Q: The target is a DUF951 domain-containing protein from unclassified Caldilineaceae, with this sequence: MKIHDRILVGDVVQMRKPHACGGDVWTVYRVGADIGMDCRTCGRRTMLTRRRFTHRMRRMLERGPEPPAEGQGV

The starting minibinder is: SVEIVKKVARKLVKIYFENGGKLSRSTAKRLIRKLLREYGVEVDPDFEDEEEYIDYIIEFYEYGVEQERKALNQ

Modelled complex:
Amino acid sequence: MKIHDRILVGDVVQMRKPHACGGDVWTVYRVGADIGMDCRTCGRRTMLTRRRFTHRMRRMLERGPEPPAEGQGV
Amino acid sequence: SVEIVKKVARKLVKIYFENGGKLSRSTAKRLIRKLLREYGVEVDPDFEDEEEYIDYIIEFYEYGVEQERKALNQ
């Protein structure tokens, strides 16, 4: 996975290295400055920078739903 | 390897409980760096850098604290 590729809430990914519980499959629950992931084996949450997420990801198993288009005023 | 990660993490879990259930994340990271040097451990090439590897070990340490707390719940 490349660093500029889209990452969506609901994405299911397999990681190159196992979680402490032995599982290696995660669901993305948050996309922002960092990527929040739920371990599908034990439910533990962790945060990675986008760069670390893309580097550690082995492959995409399932793509999350496209989010609705939403204007964010600043 | 994962075995080295587990070994370092178990040592930190022991220190955490010996200190009355306290070990700051920054102190834990400094101890991990010291242990990696003492054990002559090279950063696993599947990680981008040493900081990512240390953060991975922290995940094992935090998981180990949770597992030990469950054992004490008996």

A: All structures and binding changes here come from computer predictions, not measurements.

Q: Binder E59 grazes target H19, A20 and T46, while F60 rests on H19 and A20. If the binder carried E59R and F60L, would it bind more strongly?

A: No, predicted binding weakens sharply, and no reliable pose emerges. An added positive charge may suit this arginine-rich target poorly, though losing the aromatic ring could also matter.

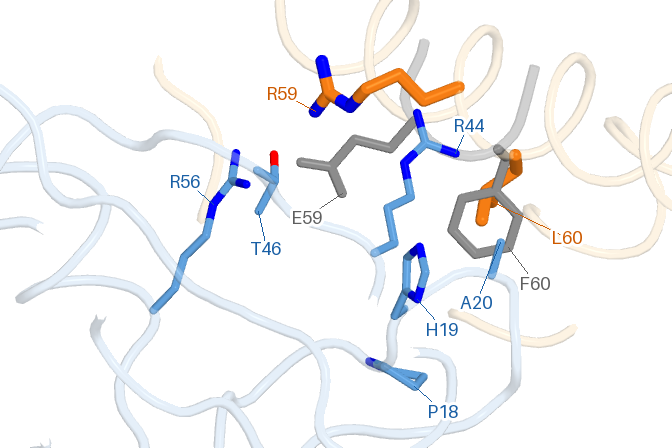
E59R and F60L near target H19, A20 and T46, with old side chains gray, new ones orange and target residues blue. Dashes in these pictures mark polar contacts in a single prediction; the text goes by what most predictions agree on, which may be fewer bonds.

Q: Binder F47 lies against target K17, and binder E52 against target R52 and R56, forming a salt bridge with R56. What's the effect of F47Y and E52N?

A: Negative, by prediction. Y47 still meets K17, but N52 touches only R52, with a hydrogen bond, and binder E48 stops packing against target R51. Losing the charge pair is a plausible cause.

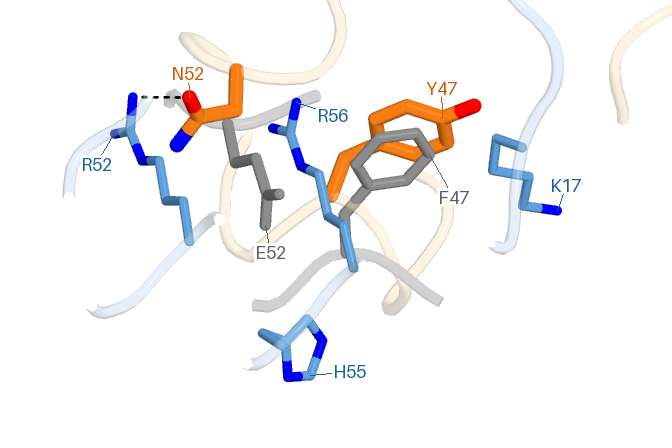
F47Y and E52N with target K17, R52, H55 and R56.

Q: Binder Y56 leans on target K17 and hydrogen-bonds to the P18 backbone. Would Y56V hurt, combined with E52D beside the target's arginines and F60L beside its H19?

A: Yes, it's predicted to hurt badly, leaving the placement uncertain. Valine cannot make tyrosine's hydrogen bond, but the substitutions can't be judged separately.

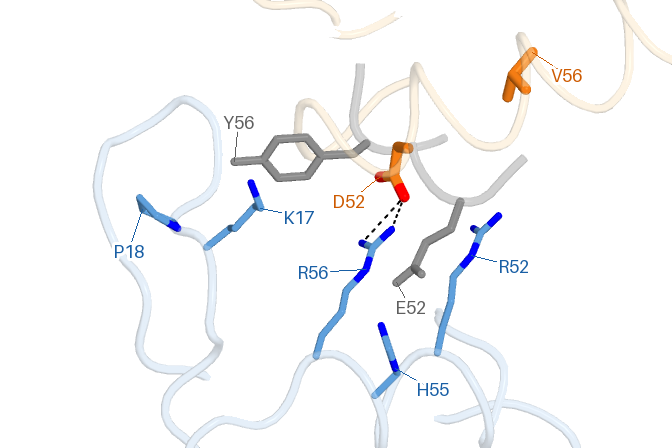
E52D and Y56V with target K17, P18, R52 and R56.

Q: Binder E62 pairs with target R44. Does E62Q, with F47N at target K17 and E52W at target R52 and R56, bring about stronger binding than the parent's?

A: No, computed binding falls steeply, with no dependable pose. Removing acids and an aromatic contact together probably strips too much from the interface.

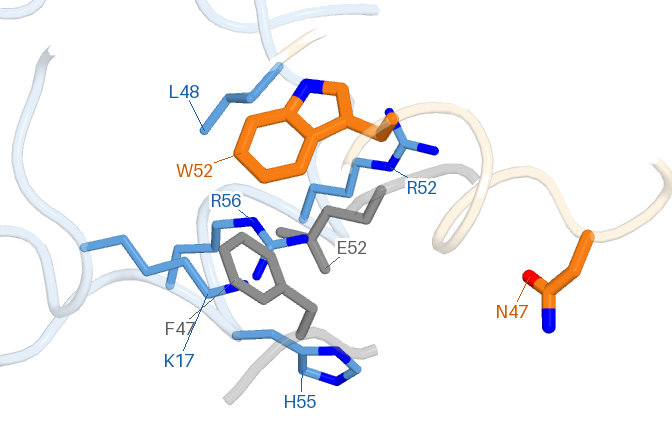
F47N and E52W with target K17, R52, H55 and R56.

Q: Binder E51 only brushes target R52, while Y56 holds target K17 and P18. Would E51V with Y56Q strengthen binding?

A: No, it's expected to become much weaker, and the binder finds no convincing position. Glutamine can hydrogen-bond but lacks tyrosine's broad ring, which may be the larger loss.

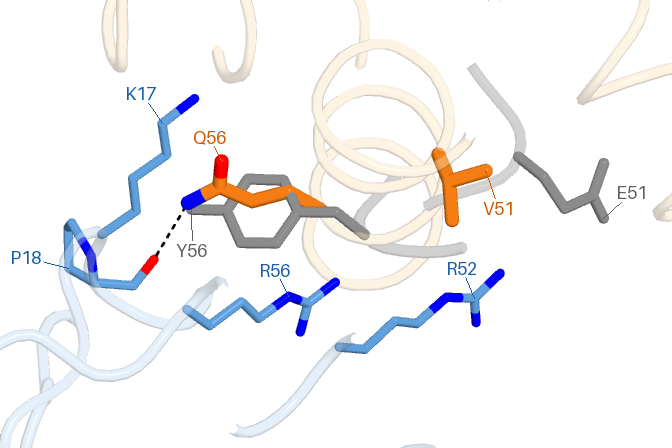
E51V and Y56Q with target K17, P18, R52 and R56.

Q: What's the effect of E51D and E59W, replacing binder glutamates that lightly touch target R52 and the H19 patch, respectively?

A: Negative, in the prediction. D51 has no lasting contact, while W59 lies against target H19, W26 and T46. Extra packing may not compensate for removing an acid near target R44.

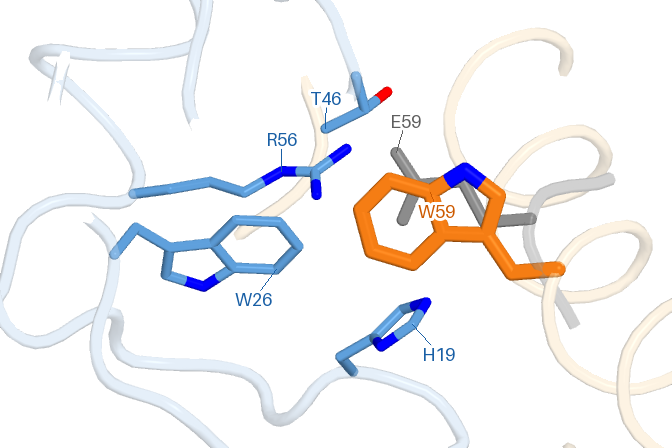
E59W with target H19, W26, T46 and R56.

Q: Binder D46 pairs with target K17 and has a backbone hydrogen bond to H55. Binder D55 pairs with target R52, and Y63 covers target A20 and C21. Would D46N, D55Y and Y63R hurt?

A: Yes, the predicted loss is large, and the pose becomes unreliable. Trading away acids while adding arginine likely spoils the attraction to this basic surface.

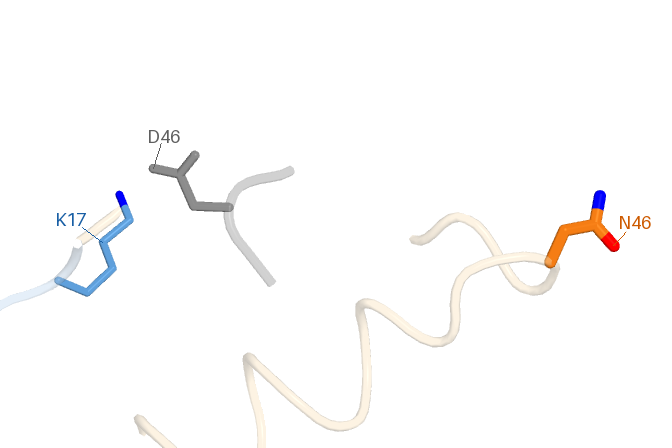
D46N, laid onto the parent's pose, with target K17.

Q: Binder E50 has no regular target contact, and E66 forms a salt bridge with target R44. Do E50Q and E66D bring about stronger binding?

A: Yes, stronger binding is predicted, and this candidate becomes the parent. Q50 stays off the interface, and D66 keeps the bridge. The shorter acid may hold it with less flexibility, though Q50 could contribute indirectly.

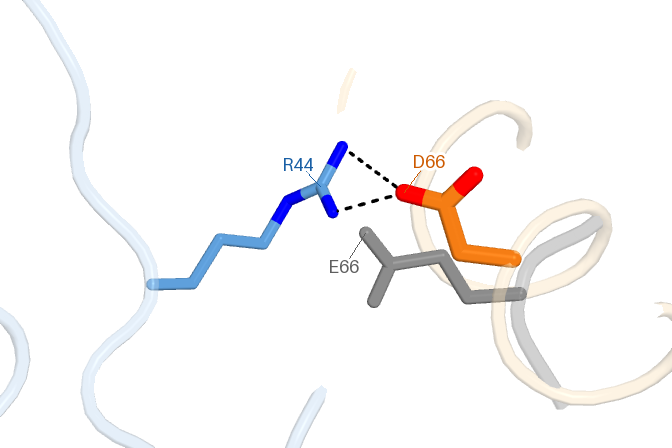
E66D with target R44.

Q: Binder E52 touches target R52 and bridges to R56, while L72 is away from the interface. If the binder carried E52D and L72K, would binding get stronger?

A: Yes, it's expected to, and both carry forward. D52 bridges to both arginines, while K72 makes no contact. Binder D44 now packs against target K17, and backbone hydrogen bonds to target H55 come from binder P45 and F47 instead of D46. Aspartate seems to fit well, suggesting that the earlier candidate containing it suffered from its aromatic replacements.

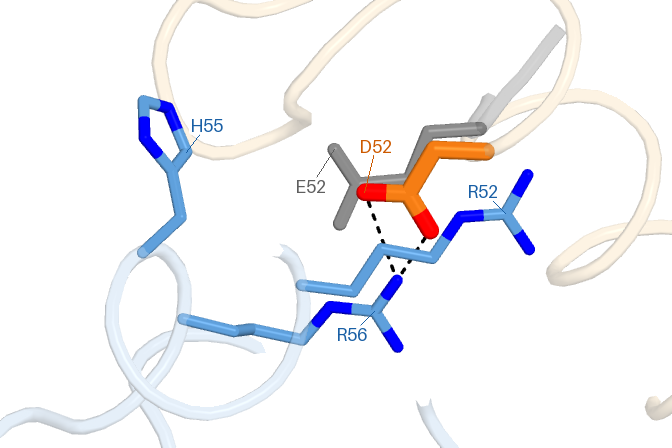
E52D with target R52, H55 and R56.

Q: Binder V65 and R69, in the third helix, don't consistently reach the target. What's the effect of V65I and R69Y?

A: Neutral, as computed. Neither new side chain engages the target, and the parent stays.

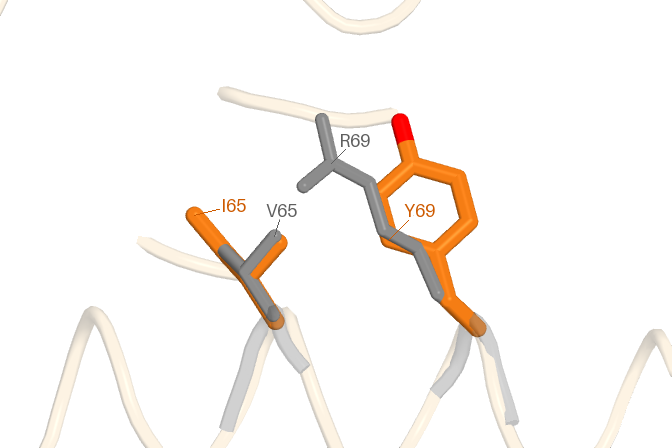
V65I and R69Y, with no target residue close enough to draw.

Q: Binder V5, in the first helix, and E68 also lie off the interface. Would V5T and E68Y hurt, together with R69Y?

A: No, they should help, actually, according to the prediction, and this candidate is the new parent. None makes a steady target contact, so the contacts don't explain the gain.

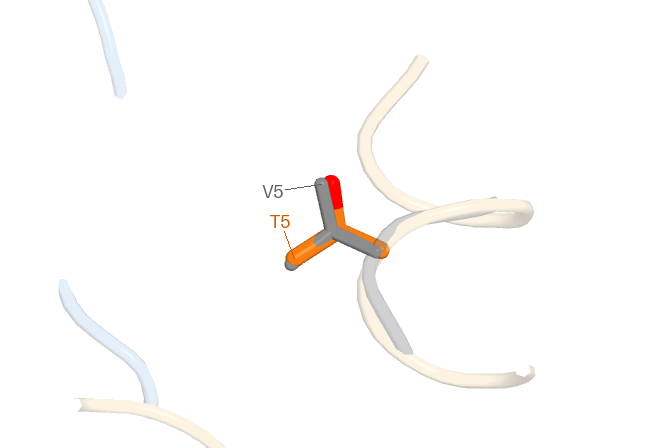
V5T, with no target residue close enough to draw.

Q: In this parent, binder D55 pairs with target R52, while E62 only skims target R44. Do D55G and E62I bring about stronger binding?

A: No, modelled binding weakens. G55 loses the bridge, although binder D49 picks one up with R52, and I62 still skims R44. Binder E59 and Y63 lose hold of target H19. Fewer acids and a helix loosened by glycine could both contribute.

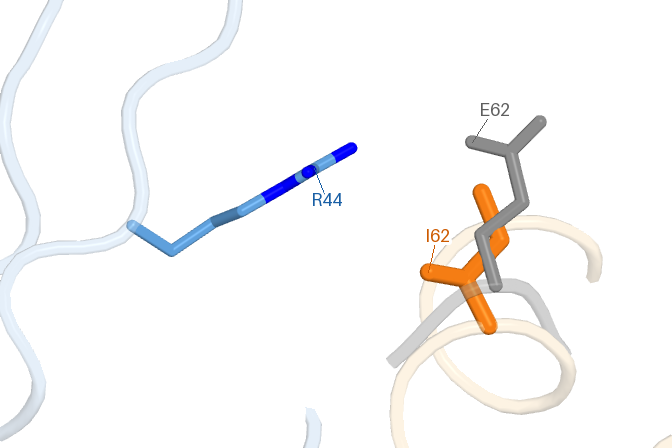
E62I with target R44.

Q: Binder E59 now hydrogen-bonds to target H19 and bridges to R44, while E51 remains at the fringe of target R52. Would E51I and E59P strengthen binding?

A: No, predicted binding drops greatly. I51 stays marginal, and P59 merely grazes target H19 and A20. Binder F47 loses its bond to target H55, and Y63 leaves H19. Proline removes the acid's interactions and probably distorts the helix.

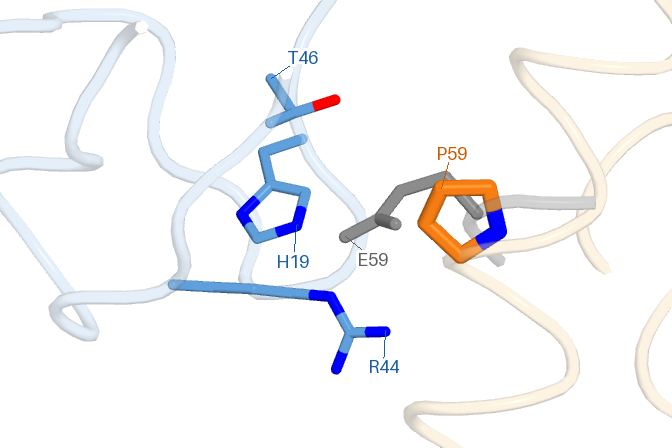
E59P with target H19, R44 and T46.

Q: Binder Y56 sits against target K17 and P18, bonding to the latter's backbone, and D66 pairs with target R44. What's the effect of Y56A and D66E?

A: Strongly negative, by prediction. E66 keeps the bridge, but A56 only brushes target R56. Binder E48 and E59 find new contacts, while D44 and Y63 lose packing. Since earlier parents tolerated E66, the missing tyrosine is the likelier cause.

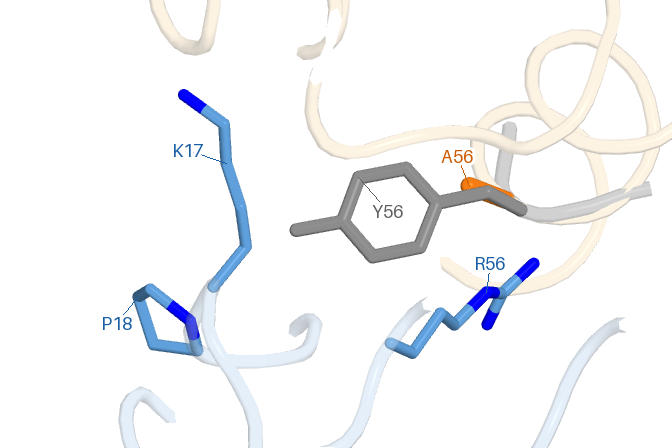
Y56A with target K17, P18 and R56.

Q: Binder L31, in the second helix, doesn't contact the target, whereas E59 engages target H19 and R44. Would L31I and E59Q hurt?

A: Yes, they're predicted to. I31 stays clear of the target, and Q59 trades those partners for a hydrogen bond to target T46. Glutamine has nearly glutamate's shape, so charge seems important here, though L31I might affect the fold.

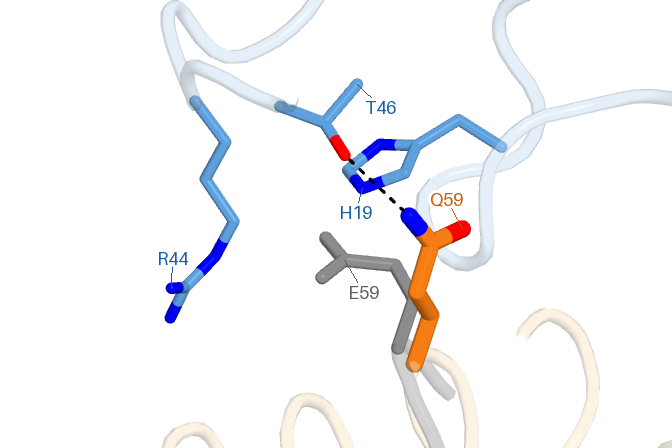
E59Q with target H19, R44 and T46.

Q: Binder F60 covers target H19 and A20, and E51 hardly reaches target R52. Do E51D and F60V bring about stronger binding?

A: No, computed binding weakens. D51 remains peripheral, and V60 keeps only A20. Binder E48 gains contact with target H55, but V2 and Y56 stop packing against target P18. Valine is probably too small to support this patch.

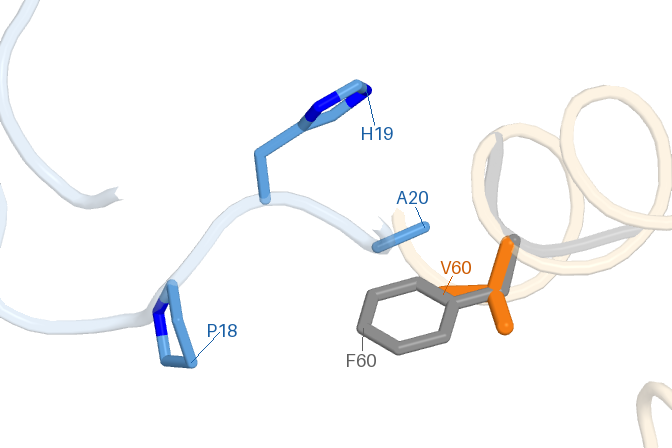
F60V with target P18, H19 and A20.

Q: Binder E48 bridges to target R51 and R52, binder D52 to target R52 and R56, and Y56 holds target K17 and P18. Would E48D, D52Y and Y56P strengthen binding?

A: No, it's expected to weaken severely, with no trustworthy pose. Shortening one acid, removing another and putting proline in the helix could each do damage.

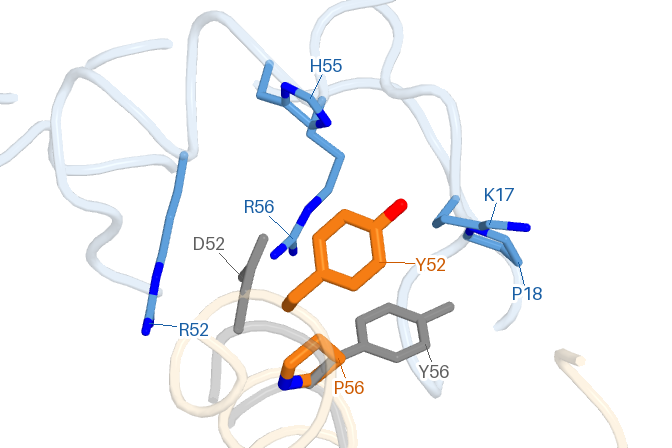
D52Y and Y56P, laid onto the parent's pose, with target K17, P18, R52 and R56.

Q: Which design comes out best overall?

A: The one carrying V5T, E50Q, E52D, E66D, E68Y, R69Y and L72K. It has a confidently modelled interface and far better predicted binding than the start. Its sequence is: SVEITKKVARKLVKIYFENGGKLSRSTAKRLIRKLLREYGVEVDPDFEDQEDYIDYIIEFYEYGVDQYYKAKNQ

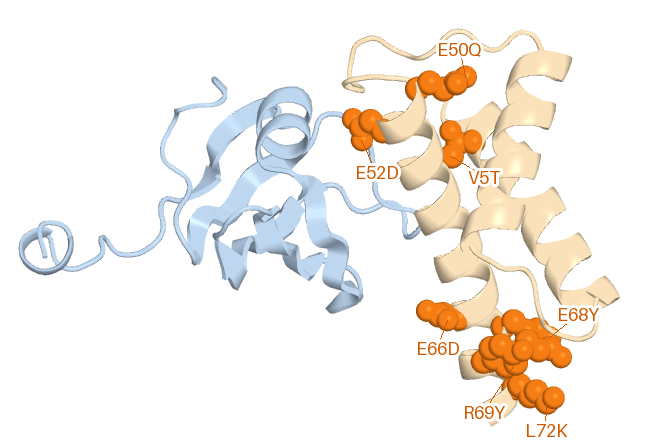
The final complex, with the target pale blue, the binder pale orange and substituted side chains as orange spheres.

Q: What does this target want from a binder?

A: The predictions favor acids facing its basic residues. Binder D44 and D46 meet target K17; binder E48, D52 and D55 share the target helix bearing R51, R52 and R56; and binder E59 and D66 meet target R44. The best design uses aspartate at 52 and 66, though neither substitution appears alone.

They also favor aromatic side chains along the target's K17 to C21 loop: binder F47 against K17, Y56 against K17 and P18, F60 over H19 and A20, and Y63 reaching C21. Tyrosine at 56 offers both packing and a hydrogen bond, while the binder's loop backbone at 45 and 47 bonds to target H55.

Every candidate replacing binder Y56, E59 or F60 fares worse, always alongside other changes. The predictions therefore argue against shrinking those rings, neutralizing or reversing the interface acids, and putting proline or glycine in the contacting helix.